Designing a nanobody against a DUF4160 domain-containing protein from Cytophagales

Target sequence: MFSSFDGIRIYIYPRDHNPPHFHVYYAEYEALIDIRTLEIIAGNLPGKQAKRVQKWAILLQDELLNEFIRLQQP

Starting nanobody: EVQLVESGGGLVQAGGSLRLSCAASGFTISTYAVTWYRQAPGKEREWVAAITGNGVTFYADSVKGRFTISRDNSKNTVYLQMNSLKPEDTAVYYCNVLASFGPYDAERYWGQGTQVTVSS

A model of the two together, with the target as the first chain:
Amino acid sequence: MFSSFDGIRIYIYPRDHNPPHFHVYYAEYEALIDIRTLEIIAGNLPGKQAKRVQKWAILLQDELLNEFIRLQQP
Amino acid sequence: EVQLVESGGGLVQAGGSLRLSCAASGFTISTYAVTWYRQAPGKEREWVAAITGNGVTFYADSVKGRFTISRDNSKNTVYLQMNSLKPEDTAVYYCNVLASFGPYDAERYWGQGTQVTVSS
């Protein structure tokens, strides 16, 4: 788990592929967010949680990308 | 050559307005999240505003209601409209993106900054 806040759980997985992204879990919702665009590229979140995650991710883009790249290494 | 160039800064009286531009060259900015930061002398860099690739906007509490971030994809440019300026808005303003031109080659690009000075 990369981070957790406000009932939202953020995961970055090894052996995951383009584009660089992170996984978001909130209650029954799951979404993938592109690290560079900060857009939802798969799944879905309620609007409030989507905005909360996007605002958080703006401040952590470098850390998210660095962890994504690190975890793709064998 | 990948560059971001900020412009539109200057000296303005309190209550005035300025529009900052963040113009991209060497890549297409329209799909990237773009962030504005500012730094006053002797202070840490402060996050100001951001816009996602799909146009969702966010603001720091200190500027909400006064500043508006927008993008014009036809000009490869992001704007920061600053209204009701206060002396505490005095800073160098920077835009930046996290961009990539290979599958895992991402790099944060910063502009040179543009000075905003608000006098009372």
């Amino acid at each position: 788990m990369f981070s957790s806040f406000d009932g939202i759980r953020i995961y970055i997985y090894p052996r995951d592929h383009n584009p660089p992204h992170f996984h978001v879990y909130y209650a029954e919702y799951e979404a993938l967010i592109d690290i560079r665009t900060l857009e939802i590229i798969a799944g879905n979140l309620p609007g409030k949680q989507a905005k909360r995650v996007q605002k958080w991710a703006i401040l952590l883009q470098d850390e998210l990308l660095n962890e994504f790249i690190r975890l793709q290494q064998p | 050559e990948v560059q971001l160039v900020e412009s539109g800064g200057g000296l303005v009286q309190a209550g005035g307005s300025l529009r900052l531009s963040c113009a991209a060259s060497g890549f297409t900015i329209s799909t990237y999240a773009v962030t504005w930061y500012r730094q006053a002398p002797g202070k840490e860099r402060e996050w100001v505003a951001a816009i996602t690739g799909n146009g969702v906007t966010f603001y720091a509490d200190s500027v909400k209601g006064r500043f508006t971030i927008s993008r014009d994809n036809s000009k490869n440019t992001v704007y920061l409209q600053m209204n009701s300026l206060k002396p505490e808005d005095t800073a160098v303003y920077y835009c930046n993106v996290l961009a990539s031109f290979g599958p895992y080659d991402a790099e944060r690009y910063w502009g040179q900054g543009t000075q905003v000075t608000v006098s009372s």

The site combines a target loop, Arg36 to Glu39, with a helical surface from Lys51 to Ile69. The binder's CDR1 and CDR2 loops meet the target loop, while CDR2, CDR3 and framework Trp47 cover the helical surface. Numbering is sequential along each chain. All structures and outcomes here are computed, not measured.

1. Problem: Would glycine 53 to tyrosine, with phenylalanine 58 to tyrosine, tighten or loosen the starting binder's grip? Solution: Loosen it greatly, by prediction. In CDR2, Gly53 originally makes a backbone hydrogen bond with target Thr37, and Phe58 rests against target Lys51, Gln54, Lys55 and Ile58. The candidate has no reliable pose, and neither mutation can be blamed alone.

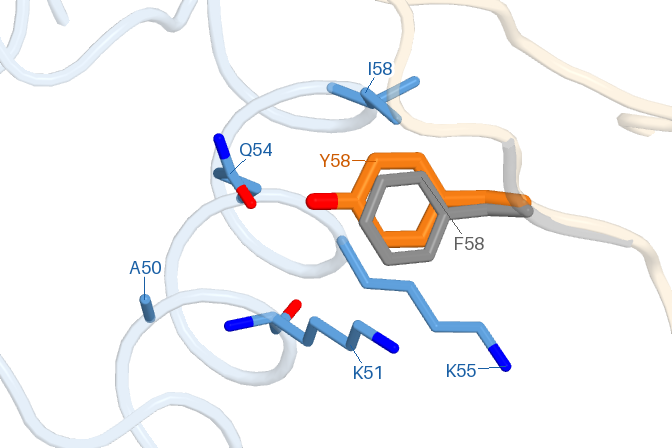
Phenylalanine 58 (gray) to tyrosine (orange), overlaid on the earlier pose, with target Lys51, Gln54, Lys55 and Ile58 (blue). These views use one predicted model apiece and draw its polar contacts as dashes; the discussion ignores those that don't recur across predictions.

2. Problem: Does threonine 52 to arginine, with tyrosine 104 to leucine, weaken the interaction? Solution: Yes, the predicted interaction weakens sharply. Beforehand, Thr52 in CDR2 meets target Leu38, and Tyr104 in CDR3 meets target Phe68. A long, charged arginine may suit its hydrophobic neighbour poorly, but the new contacts are uncertain.

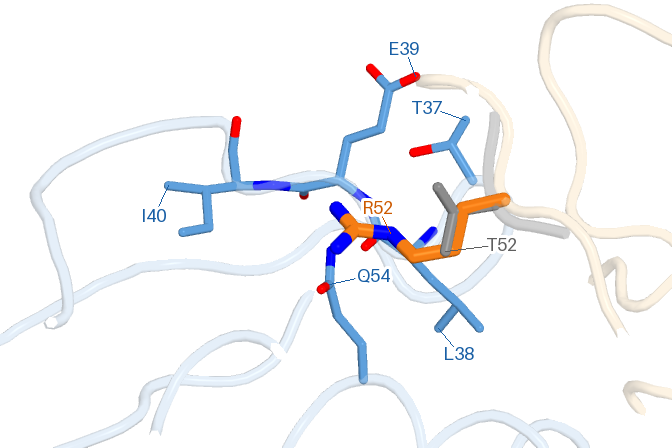
Threonine 52 to arginine, overlaid on the earlier pose, near target Leu38 and Glu39.

3. Problem: Should I expect glycine 53 to alanine to boost binding? Solution: No, expect a decline. Glycine bonds to the backbone of target Thr37, and one added methyl group leaves the docking uncertain. This turn may need glycine's small size or backbone freedom.

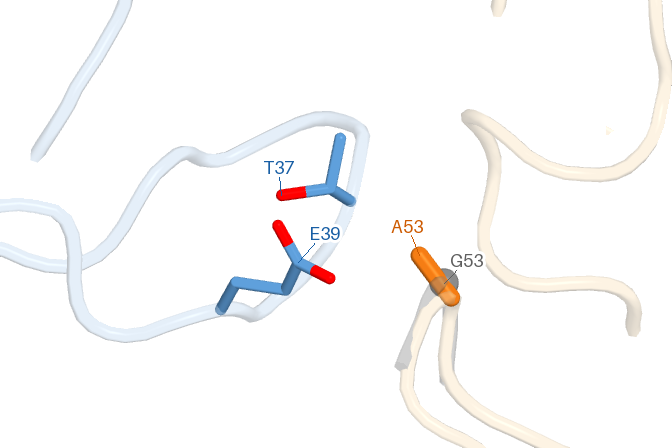
Glycine 53 to alanine, beside target Thr37 and Glu39.

4. Problem: Is glycine 53 to histidine, with arginine 108 to asparagine, an upgrade over the running best? Solution: No, it is a large predicted downgrade. Arg108 in CDR3 hydrogen-bonds to target Gln61 and forms a salt bridge with target Asp62. Neutral asparagine cannot keep that bridge, and histidine may crowd target Thr37, though no dependable pose confirms this.

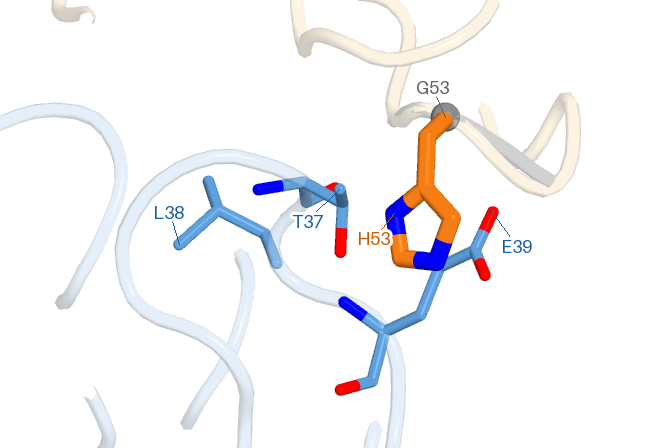
Glycine 53 to histidine, overlaid on the earlier pose, near target Thr37, Leu38 and Glu39.

5. Problem: Does threonine 31 to valine favour or disfavour binding? Solution: It is predicted to do neither. These similarly sized CDR1 residues both just graze target Thr37, suggesting that the hydroxyl matters little. The starting design remains the running best.

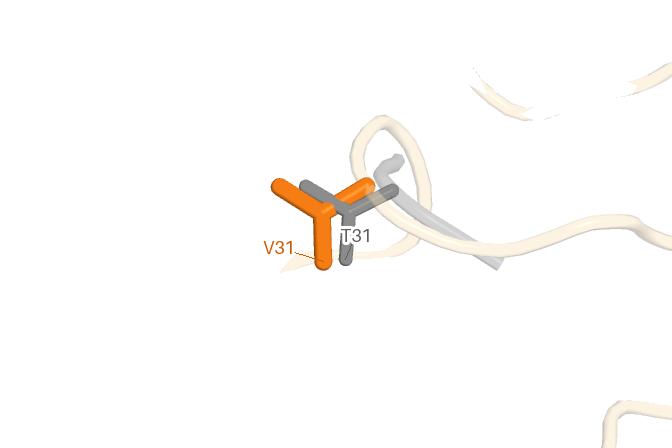
Threonine 31 to valine, with no target residue close enough to draw.

6. Problem: Would threonine 31 to lysine, with arginine 108 to tryptophan, tighten or loosen the grip? Solution: Loosen it greatly, in the model. Thr31 only brushes target Thr37, so losing the charge that pairs with target Asp62 is a plausible cause. The mutations are not separated, however, and the pose is unresolved.

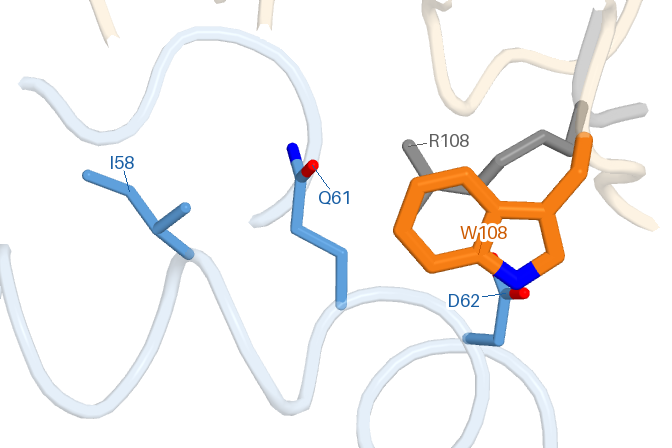
Arginine 108 to tryptophan, overlaid on the earlier pose, near target Ile58, Gln61 and Asp62.

7. Problem: Does alanine 33 to methionine weaken the interaction? Solution: Yes, it weakens the predicted interaction. Ala33 in CDR1 touches target Leu38 and shares a backbone hydrogen bond with target Arg36. With methionine, no trustworthy pose emerges; perhaps its long, unbranched shape fits poorly.

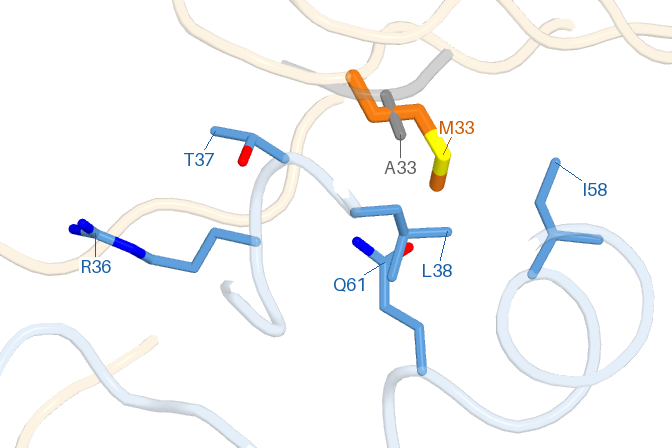
Alanine 33 to methionine, among target Arg36, Leu38 and Ile58.

8. Problem: Should I expect alanine 50 to tyrosine, with arginine 108 to histidine, to boost binding? Solution: No, expect a steep decline. Ala50 in CDR2 lies against target Ile58, where a ring may not fit. Histidine, shorter and mostly neutral, probably replaces arginine poorly opposite target Asp62. The candidate cannot be placed reliably enough to check either idea.

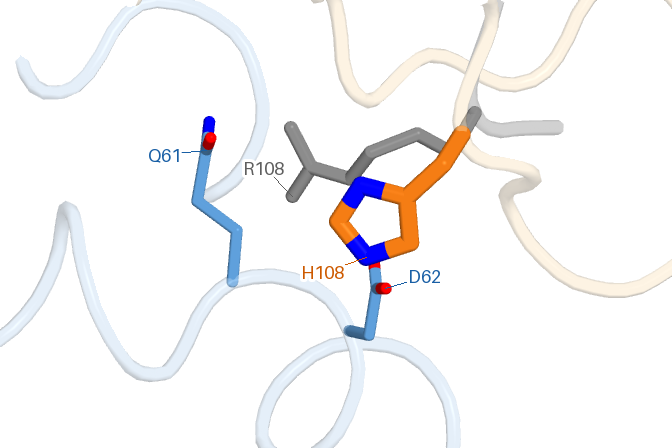
Arginine 108 to histidine, overlaid on the earlier pose, near target Gln61 and Asp62.

9. Problem: Is serine 100 to lysine an upgrade over the running best? Solution: No, it is a predicted downgrade. Ser100 in CDR3 sits against target Arg36. Lysine's placement is uncertain, but repulsion between the positive charges could explain the loss.

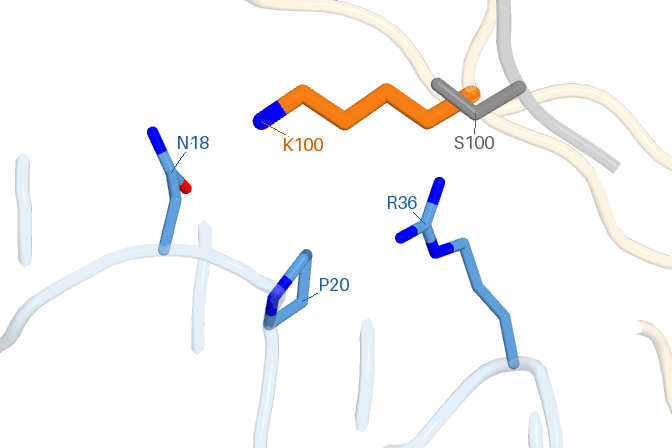
Serine 100 to lysine, near target Asn18, Pro20 and Arg36.

10. Problem: Does alanine 33 to leucine favour or disfavour binding? Solution: It strongly favours predicted binding and is carried forward. Leucine nestles against target Thr37 and Leu38, without alanine's bond to target Arg36. The backbones of binder Gly53, Thr57 and Tyr59 gain hydrogen bonds to target Glu39, Lys51 and Lys55, respectively. Binder Tyr32 leaves target Arg36, and Gly53 loses its bond to target Thr37. Since methionine fares worse, branched shape seems to matter beyond hydrophobicity alone.

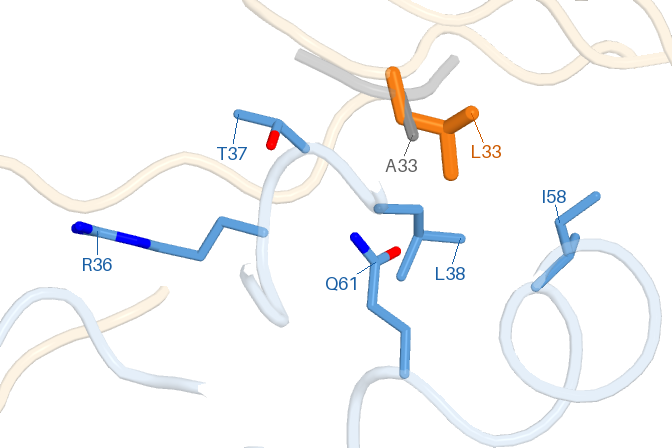
Alanine 33 to leucine, among target Arg36, Thr37 and Leu38.

11. Problem: Would alanine 50 to glycine, with tyrosine 59 to phenylalanine, tighten or loosen the grip? Solution: The modelled grip loosens greatly. Phe59 in CDR2 keeps the backbone bond to target Lys55, but Gly50 gives up contact with target Ile58, and binder Thr57 loses its bond to target Lys51. The missing methyl is a plausible, unproven cause.

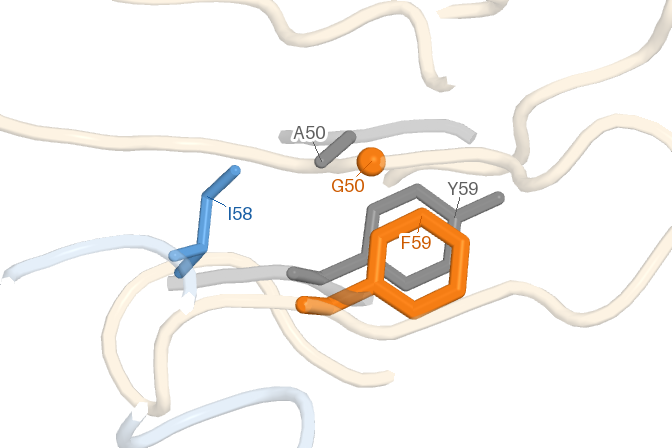
Alanine 50 to glycine and tyrosine 59 to phenylalanine, with target Ile58.

12. Problem: Does threonine 57 to tyrosine, with alanine 106 to valine, weaken the interaction? Solution: Yes, the computed interaction weakens. Val106 in CDR3 meets target Leu65 more fully than alanine does. However, Tyr57 in CDR2 merely skims target Lys51, losing the backbone bond, and binder Ser100 loses a hydrogen bond to target Arg36. These losses may outweigh the added packing.

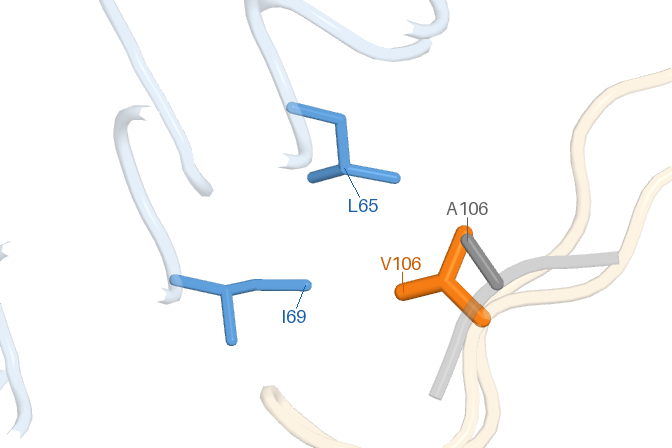
Alanine 106 to valine, beside target Leu65 and Ile69.

13. Problem: Should I expect phenylalanine 58 to leucine, with aspartate 105 to threonine, to boost binding? Solution: Yes, a boost is predicted, and both mutations are kept. Leu58 retains target Lys51, Gln54 and Lys55, while it and binder Ala50 lose target Ile58. Thr105 in CDR3 grazes target Arg36, whereas aspartate has no lasting contact. Binder Lys64 no longer sits near target Lys55, possibly easing repulsion, but the contacts explain little else.

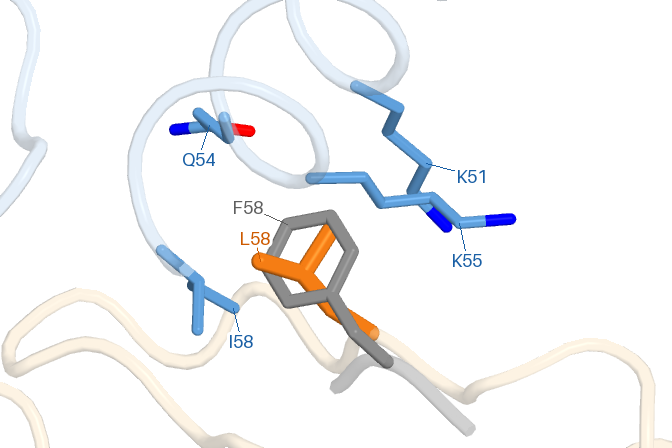
Phenylalanine 58 to leucine, near target Lys51, Gln54, Lys55 and Ile58.

14. Problem: Is serine 30 to glycine, with asparagine 54 to tyrosine, an upgrade over the running best? Solution: Yes, it is a large predicted upgrade, and both carry forward. Position 30 in CDR1 has no stable contact either way, and Tyr54 in CDR2 keeps asparagine's packing and backbone bond with target Glu39. The benefit may be indirect: binder Thr31 and Tyr32 settle onto target Thr37 and Arg36, and Leu33 trades packing on the former for a backbone bond with the latter. Binder Trp47 and Thr57 release target Lys55 and Lys51, respectively.

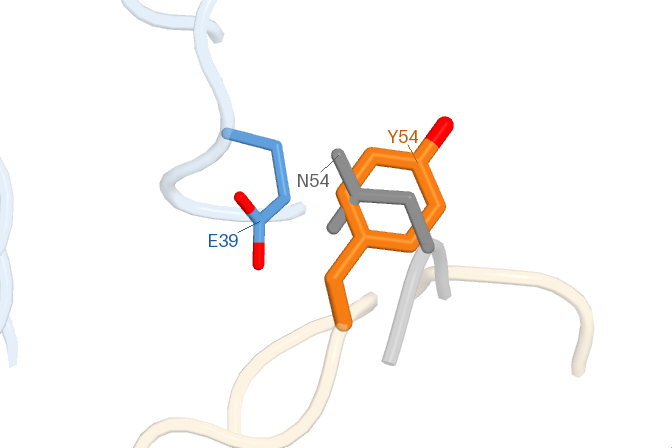
Asparagine 54 to tyrosine, beside target Glu39.

15. Problem: Does tyrosine 54 to threonine, with serine 100 to glycine, favour or disfavour binding? Solution: It strongly disfavours predicted binding. Thr54 adds a hydrogen bond to target Glu39, and position 100 still only brushes target Arg36. Yet the pose shifts, reversing the contact changes of candidate 14. The extra bond apparently cannot offset unseating CDR1.

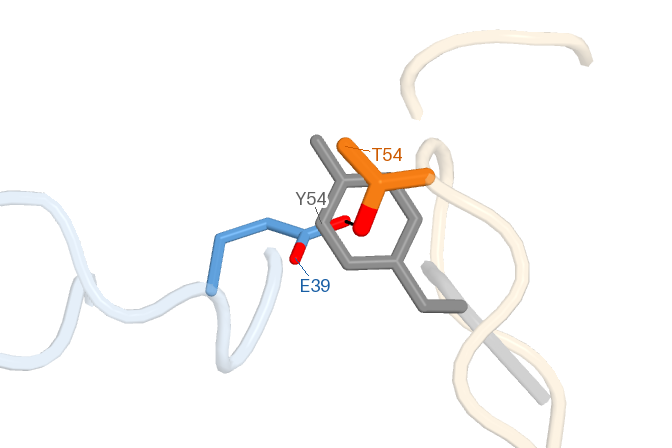
Tyrosine 54 to threonine, beside target Glu39.

16. Problem: Would leucine 33 to proline, with tyrosine 54 to asparagine, tighten or loosen the grip? Solution: Loosen it greatly, by prediction. The binder docks differently: Pro33 meets target Ile58 and Gln61, losing target Leu38 and the backbone bond to target Arg36, while position 54 moves from target Glu39 to Asp62. Proline's lack of a backbone amide hydrogen may contribute.

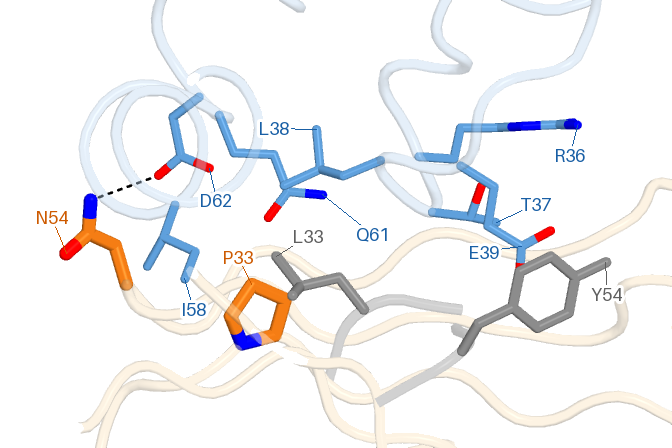
Leucine 33 to proline and tyrosine 54 to asparagine, with target Arg36, Glu39, Ile58, Gln61 and Asp62.

The overall best is candidate 14, predicted to bind far better than the start. It carries serine 30 to glycine, alanine 33 to leucine, asparagine 54 to tyrosine, phenylalanine 58 to leucine and aspartate 105 to threonine.

Final nanobody: EVQLVESGGGLVQAGGSLRLSCAASGFTIGTYLVTWYRQAPGKEREWVAAITGYGVTLYADSVKGRFTISRDNSKNTVYLQMNSLKPEDTAVYYCNVLASFGPYTAERYWGQGTQVTVSS

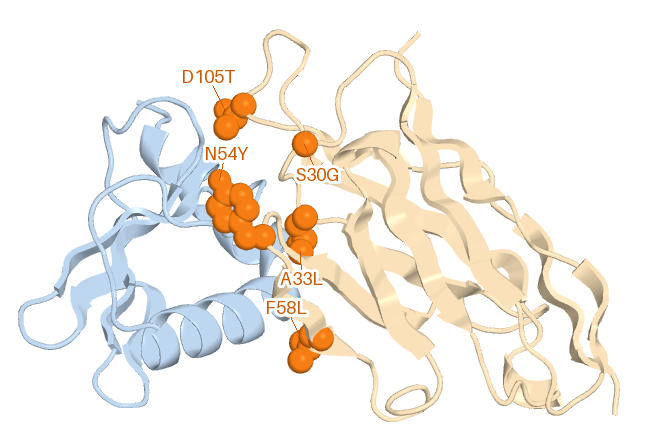
The final complex, with the target pale blue, the binder pale orange and the mutated side chains as orange spheres.

Along the target loop from Arg36 to Glu39, the predictions favour backbone hydrogen bonds supported by a branched leucine at binder position 33 and glycine at 53. They also favour aromatic Tyr54, though its gain is shared with Gly30.

On the helical surface, they favour hydrophobic cover: binder Trp47, a small Ala50 and Leu58 around target Ile58, and binder Leu98 and Ala106 on target Leu65. Binder Thr105, introduced together with Leu58, reaches target Pro20, Phe68 and Ile69 in the final model. A long, positive Arg108 suits target Gln61 and Asp62, although its replacements all come paired with other mutations.

The predictions argue against side chains at binder position 53, methionine at 33 and lysine at 100. With less certainty, because the evidence comes from pairs, they also discourage proline at 33, glycine or tyrosine at 50, arginine at 52 and small polar replacements for Tyr54.